Fifteen-kilobase genomes aside, one protein surface: designing a minibinder against a very short patch repair protein(Please discard the line above, a garbled title; the document starts here.)

Designing a minibinder against a very short patch repair protein

The target is a very short patch repair protein from Coriobacteriia, and the sequence used may be one domain of it. Proteins of this family help bacteria repair T:G mismatches in DNA. The binder is a minibinder of 63 residues, built mainly from two helices.

Target sequence: MLRMTVCQHIDHAAFAAADCRDSSLSCSLAALECALAARPALPAARRIEPPPATNEHVRKSMKGNKRANTKPELLVRARLRAAGLGGYRLQWKVPGRPDVAWPGKKTALFINGCFWHRCPRCKPRMPKSNVEYWVVKFQRNVERDERSVAELEALGWKVHVIWECQLKKKEIDATFAELLPVLAEELGKELRV
Starting binder sequence: QPLTKEEEQYIKDAVDAFLDFQKQVEEFKEKHGAGVKESKKLQARLEELEAEMDSDVYEIMNN

The two are predicted to dock like this:
Amino acid sequence: MLRMTVCQHIDHAAFAAADCRDSSLSCSLAALECALAARPALPAARRIEPPPATNEHVRKSMKGNKRANTKPELLVRARLRAAGLGGYRLQWKVPGRPDVAWPGKKTALFINGCFWHRCPRCKPRMPKSNVEYWVVKFQRNVERDERSVAELEALGWKVHVIWECQLKKKEIDATFAELLPVLAEELGKELRV
Amino acid sequence: QPLTKEEEQYIKDAVDAFLDFQKQVEEFKEKHGAGVKESKKLQARLEELEAEMDSDVYEIMNN
């Protein structure tokens, strides 16, 4: 009953019969492939498209790149470069793998998505269903963030966090007006005019 | 601002499907061994599926 979404390419009679034997590796893998195929797709009518990236090519580039160069990362790096605060490394191999780091000055900058890291400023909403799943997932993220900061500080690093909400158009100038002088002092650099 | 009932239902269905797949991967690992190549591949695929689901939920929640 609970496996009513049996994949059509699995022989239904063989799958139902003990002869397939649930313990065989091939039967187990076939059942898992059918479970994957039954996963709901995000319908086009239900998709939320980013306003500035309306064509599919741009949207795929922004969505599908798991590794680096997210929109918040690009915005922050552009501001750092414009201010004369280059010389950083990306995804440096220290606790938490900060998005931007100056290892020679033990200075780290994290760029946190508000939804995932539970921003205390904008207090993003929770999904209304499967709340226990989301609470556990968010708690793990927050605890990992706290541990990474504590480990970095124990190693003598100065740690900064920018939240995604601080990078919105109406907030971004104020954010960098506060952050850039602090970074410049820590890095021993003068801000570009 | 508020999610539509359809968006809320999609998030629920996506998480339900993910949790069901996760349970099946755990059962596979118990039956065949967590260290076998197939178990490691399934674990990696589960992590990829979760990342895809997270991206979809993020887009919906941040509309």
């Amino acid at each position: 009953m609970l496996r009513m979404t049996v994949c059509q390419h699995i022989d239904h009679a063989a799958f139902a019969a003990a002869d397939c034997r649930d313990s065989s590796l091939s039967c187990s893998l076939a059942a898992l492939e059918c479970a994957l195929a039954a996963r709901p797709a995000l319908p086009a009518a239900r998709r939320i498209e980013p306003p500035p990236a309306t064509n599919e090519h741009v949207r795929k580039s922004m969505k599908g790149n798991k590794r680096a160069n997210t929109k918040p990362e690009l915005l922050v790096r552009a501001r750092l470069r414009a201010a004369g605060l280059g010389g950083y490394r990306l995804q440096w191999k220290v606790p938490g793998r900060p998005d931007v780091a100056w290892p020679g000055k033990k200075t780290a900058l994290f760029i946190n998505g508000c939804f995932w890291h539970r921003c205390p400023r904008c207090k993003p909403r929770m999904p209304k269903s499967n709340v226990e799943y989301w609470v556990v997932k968010f708690q793990r993220n927050v605890e990992r963030d706290e541990r990474s900061v504590a480990e970095l500080e124990a190693l003598g690093w100065k740690v900064h966090v920018i939240w995604e909400c601080q990078l919105k158009k109406k907030e971004i100038d104020a954010t960098f007006a506060e952050l850039l002088p602090v970074l410049a002092e820590e890095l021993g650099k003068e801000l570009r005019v | 601002q508020p999610l539509t009932k359809e968006e809320e239902q999609y998030i629920k269905d996506a998480v339900d499907a993910f949790l069901d797949f996760q349970k099946q991967v755990e059962e596979f690992k118990e039956k065949h061994g967590a260290g076998v190549k197939e178990s490691k591949k399934l674990q990696a695929r589960l992590e990829e599926l979760e990342a895809e689901m997270d991206s979809d939920v993020y887009e919906i929640m941040n509309n």

The site on the target combines several surfaces. Target helices offer a greasy strip, L25, L29, L32 and L36, and an aromatic group, F115, W116, Y133 and W134. Between them lie the loop P40 to P43 and positive charges such as R39, R46, K128 and K137. The structures here are computed models, and each outcome is a predicted change in binding, not a measured one. Whether any of these designs really binds is unknown. Each variant below starts from the working design, the best one so far.

The first variant carries F21→V and D54→N. In the starting design, binder F21 on helix 1 touches target L32 and L36, while D54 on helix 2 touches W116 and forms a salt bridge with K137. This variant is expected to be a stronger binder, so both mutations enter the working design. V21 keeps only L36, but N54 now touches W116, W134 and K137 and hydrogen-bonds to Y133 and K137. An uncharged amide probably suits this mixed polar and aromatic corner, though the two mutations are not tested apart.

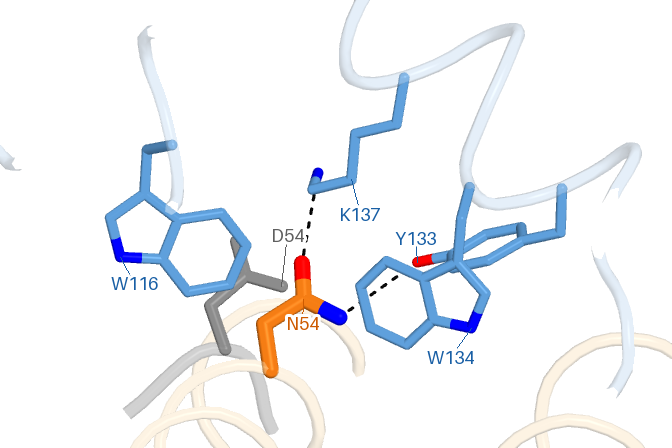
D54→N on the binder, with the old side chain in gray, the new one in orange and target residues W116, Y133, W134 and K137 in blue. In every panel, a dashed line is a polar contact in that particular model; the text follows the consensus of the predictions, so the two can differ.

The next variant pairs L3→I with F28→K. L3 sits in the binder's first loop without a lasting target contact. F28, on helix 1, lies against L25, S28, L29 and L32 of the target. The predicted effect is strongly negative, and the working design stays as it is. The model cannot place this variant reliably, so its new contacts are unknown. A likely reason is that lysine brings a positive charge to a mostly greasy patch.

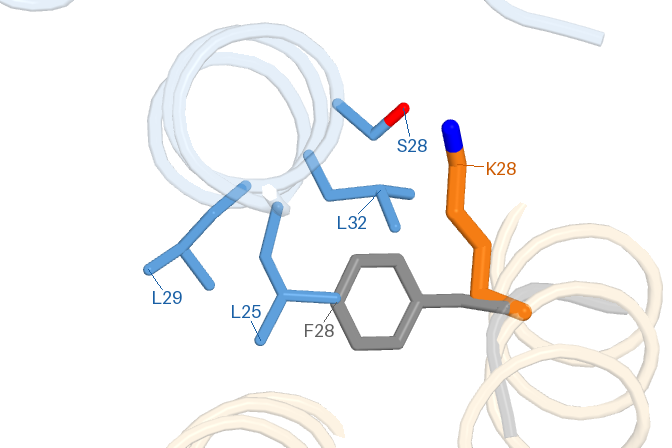
F28→K on the binder, laid onto the earlier design's pose, with target residues L25, S28, L29 and L32.

F28 changes again in the next variant, this time F28→Y, together with E52→Q. E52, on helix 2, forms a salt bridge with target R39. The variant is predicted to impair binding badly, and it is set aside. The binder settles in a different pose, where Y28 meets only L25 and Q52 rests on L36 instead of pairing with R39. Losing the negative charge opposite R39 may contribute.

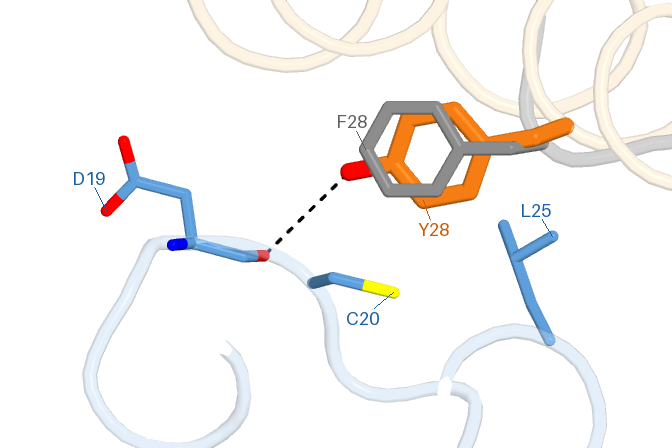
F28→Y on the binder, with the old binder laid onto the new pose and target residues D19, C20 and L25.

Two small changes on helix 2 come next: E48→D and D56→Q. E48 makes only a marginal contact with target K63, and D56 touches target L42. This variant is expected to be a much weaker binder, and the working design is unchanged. No dependable pose comes out of the model. The contacts being replaced are few, and they do not explain so large a predicted loss.

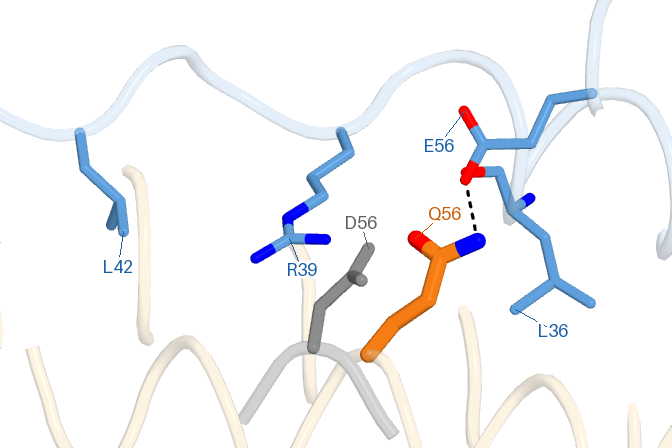
D56→Q on the binder, with target residues L36, R39, L42 and E56.

Another variant puts tyrosine at two places, K12→Y and L46→Y. K12 on helix 1 lies against target S129, and L46 on helix 2 against target L36. Binding is predicted to be greatly impaired, so neither mutation is kept. Where the new rings would sit remains unresolved. One plausible cause is size, since a tyrosine ring is bulkier than the leucine it replaces beside L36.

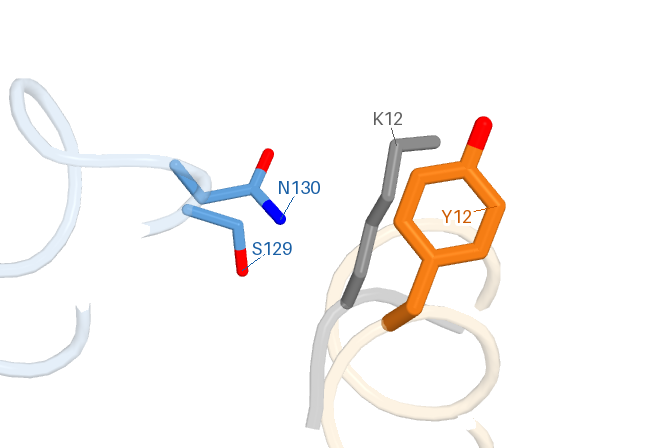
K12→Y on the binder, laid onto the earlier design's pose, with target residues S129 and N130.

With E52→W and E59→Q, both mutations remove a negative charge from helix 2. E52 pairs with target R39, and E59 only grazes target R46. The predicted effect is negative and large, and the working design carries on without them. The model does not settle on a pose. Tryptophan cannot replace the salt bridge to R39, which may be part of the problem.

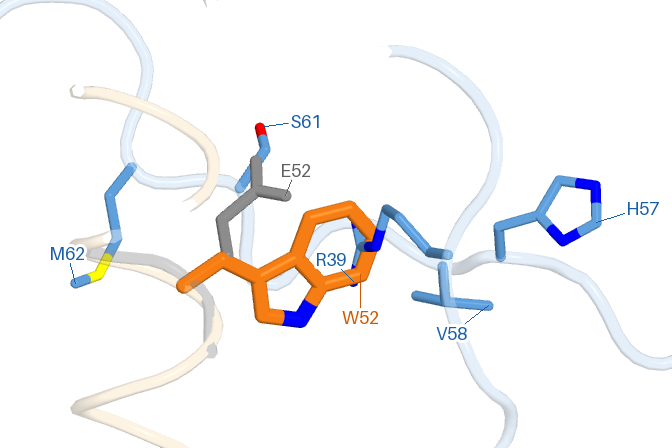
E52→W on the binder, laid onto the earlier design's pose, with target residues R39, H57, V58, S61 and M62.

The following variant combines Y10→E and E59→R. Y10, on helix 1, covers the target loop at P40, A41, L42 and P43, and E59 is the same residue that grazes R46. This is expected to be a far weaker binder, and both mutations are dropped. Again the pose is too uncertain to read contacts from. Glutamate gives up the aromatic ring and puts a charge against a largely nonpolar loop, and arginine at 59 would place like charges near each other.

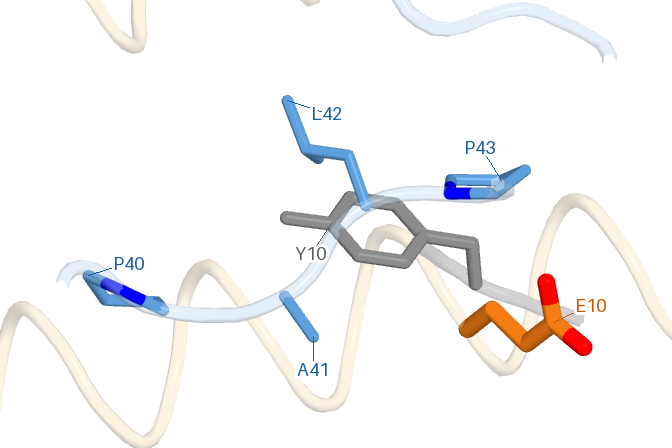
Y10→E on the binder, with target residues P40, A41, L42 and P43.

K12→L now joins a second test of F28→Y. K12 touches S129, and F28 still lies among L25, S28, L29 and L32. The variant is predicted to impair binding severely, leaving the working design in place. Its contacts cannot be assigned with confidence. Tyrosine keeps the ring but adds a polar hydroxyl, which may sit poorly among these leucines. K12→L could matter as well.

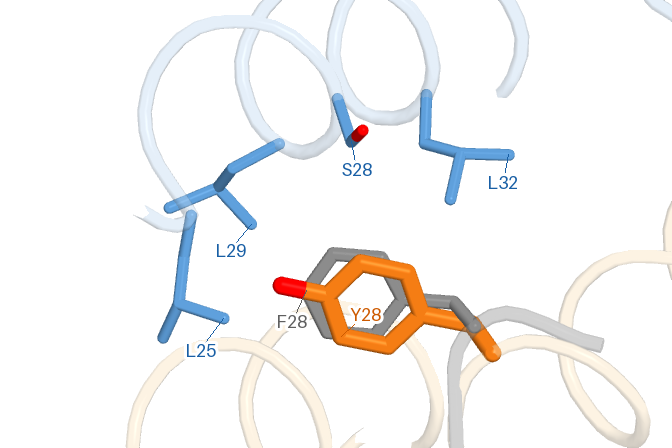
F28→Y on the binder, laid onto the earlier design's pose, with target residues L25, S28, L29 and L32.

On helix 2, the next variant makes two positions greasier, with E38→L and R45→V. E38 touches target L29, and R45 rests on target L36. The predicted effect is strongly negative, so the working design does not change. The pose shifts, and neither new side chain holds a lasting target contact. Elsewhere, binder Y10 loses L42 and P43 of the target, and binder L42 loses target L29. Valine is much shorter than arginine, which may leave L36 out of reach.

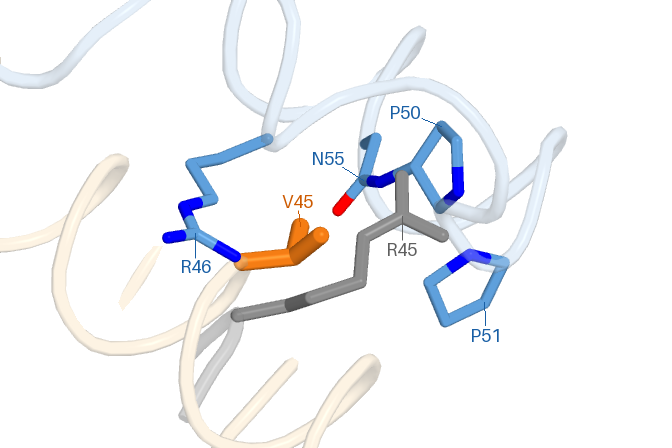
R45→V on the binder, with the old binder laid onto the new pose and target residues R46, P50, P51 and N55.

V15→W and E38→M form another pair. V15, on helix 1, fits against target N130, Y133 and W134, while E38 touches L29. This variant is expected to be a much weaker binder, and it is not carried forward. The model offers no trustworthy arrangement for it. Tryptophan is far larger than valine, and a spot already lined by two aromatic residues may lack room for it.

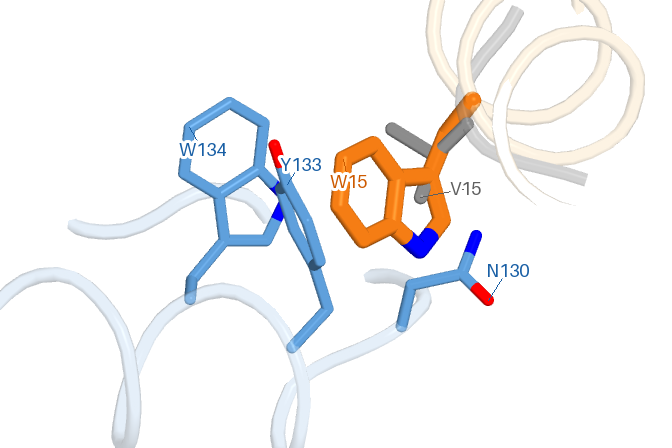
V15→W on the binder, laid onto the earlier design's pose, with target residues N130, Y133 and W134.

Next come Q24→R on helix 1 and E50→K on helix 2. Q24 touches target L32. E50 hydrogen-bonds to target Y133 and forms a salt bridge with target K137. Binding is predicted to suffer heavily, and the working design keeps Q24 and E50. No firm pose emerges. At position 50 the charge is reversed, so lysine would probably repel K137 where glutamate attracts it.

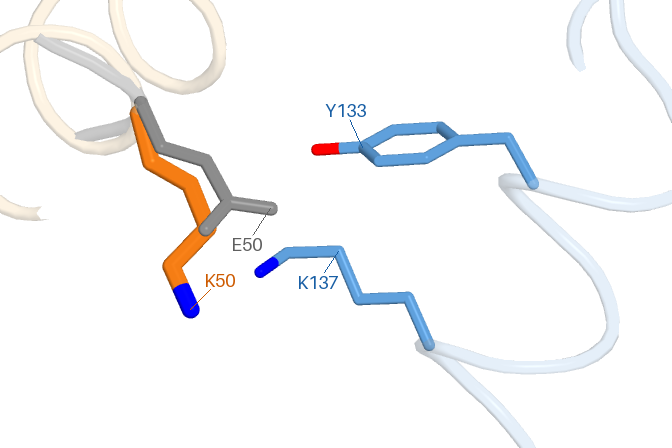
E50→K on the binder, laid onto the earlier design's pose, with target residues Y133 and K137.

The variant with D20→W and M61→Y adds two large aromatic side chains. D20, on helix 1, has no lasting target contact, and M61, near the end of helix 2, touches F115, R125 and P127. It is expected to be a weaker binder, though the drop is less severe than in many earlier variants, and the working design stands. W20 gains contact with target H12, F15 and A16, Y61 keeps all three of M61's partners, and binder R45 gains a salt bridge with target E33. The contacts therefore do not explain the loss.

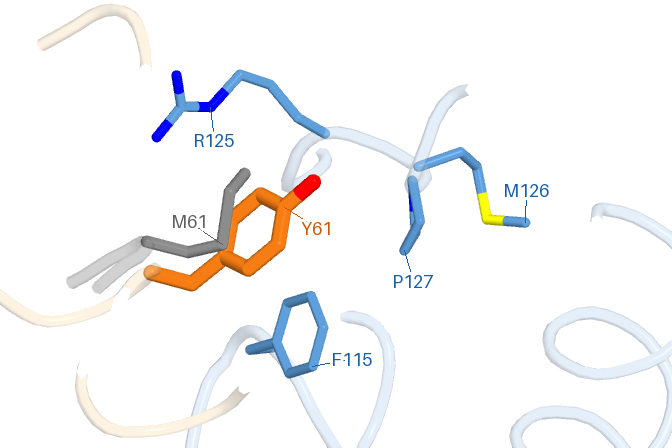
M61→Y on the binder, with target residues F115, R125, M126 and P127.

A17→H on helix 1 is paired with D56→N on helix 2. A17 has no lasting target contact, and D56 touches L42. This variant is predicted to improve binding, and both mutations join the working design. The H17 side chain hydrogen-bonds to the backbone of target A35 and A38 and touches A38 and P40, while N56 keeps L42. Binder E6 and E7 also reach P43, and E6 bonds to the backbone of A44, although binder L19 loses Y133. Histidine probably helps by offering polar groups where alanine has none, but the share due to N56 is unknown.

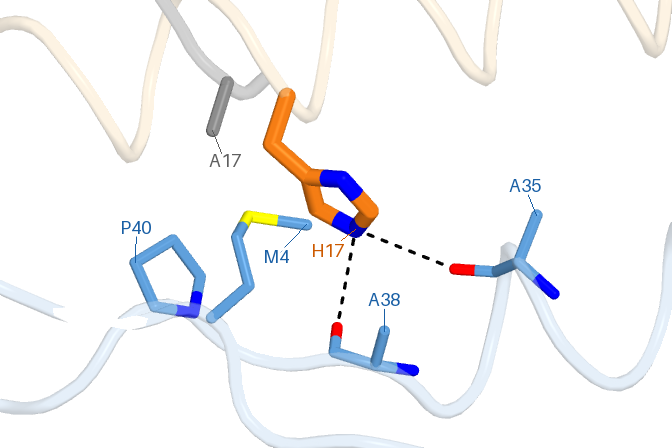
A17→H on the binder, with target residues M4, A35, A38 and P40.

The next variant brings E50→F and M61→L. E50 still holds Y133 and K137, and M61 touches F115, R125, M126 and P127, with its backbone hydrogen-bonded to R125. The predicted effect is negative and large, so both mutations are left out. The model cannot fix the binder's position. Phenylalanine has no charge to pair with K137, a likely part of the cause.

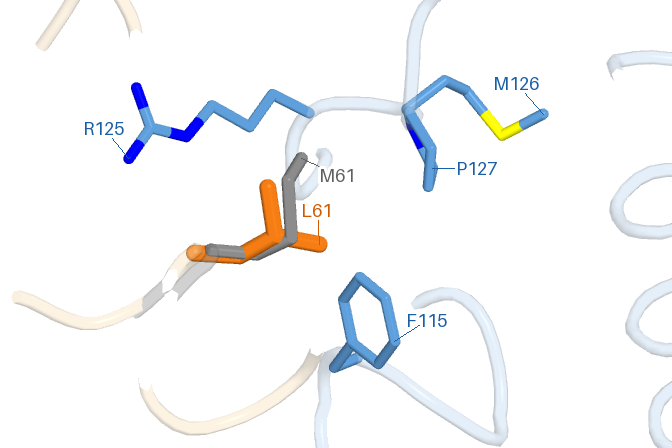
M61→L on the binder, laid onto the earlier design's pose, with target residues F115, R125, M126 and P127.

The last variant contains F18→Y and L46→F. F18 on helix 1 lies against target Y133, and L46 on helix 2 against target L36. It is expected to be a much weaker binder, and the working design remains unchanged. Its pose is not resolved. As with tyrosine at 46, a ring bulkier than leucine may crowd the surface near L36, but F18→Y could be responsible too.

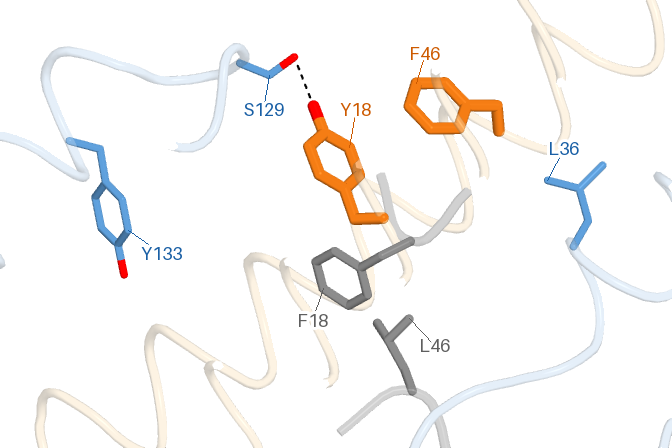
F18→Y and L46→F on the binder, with target residues L36, S129 and Y133.

The best design overall is therefore the one with F21→V, D54→N, A17→H and D56→N, and it is predicted to bind far better than the starting design.

Final binder sequence: QPLTKEEEQYIKDAVDHFLDVQKQVEEFKEKHGAGVKESKKLQARLEELEAEMNSNVYEIMNN

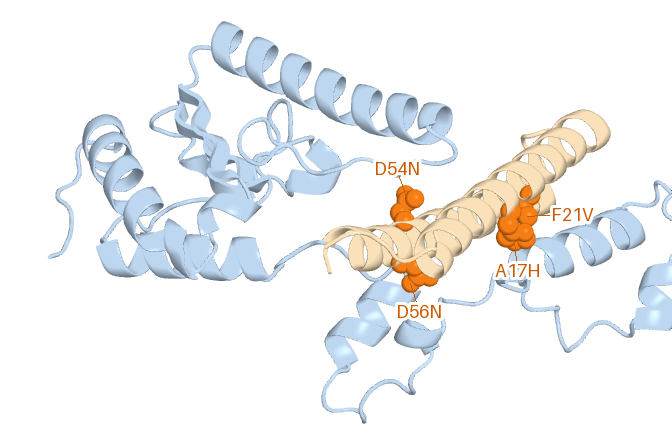
The whole final complex, with the target in pale blue, the binder in pale orange and the side chains that differ from the start as orange spheres.

What this target wants, as far as the predictions go, is a binder that matches each part of its surface. Against L25, L29 and L32 they favor a purely greasy ring at binder position 28, since lysine and tyrosine there both come with large predicted losses. Near L36, leucine at 46 is favored over larger rings. The loop P40 to P43 appears to suit tyrosine at 10, and histidine at 17 adds bonds to the nearby backbone. Near K137, the predictions favor glutamate at 50 and asparagine at 54, so a negative charge helps at one position without being needed at the other. Glutamate at 52, facing R39, also looks worth keeping, as does compact valine at 15 beside Y133 and W134. The things to avoid are charge or added polarity in the leucine strip, positive charge facing K137, and extra bulk where the fit is already close. Every variant changes two residues at once, so these lessons are leads to test one mutation at a time, not settled rules.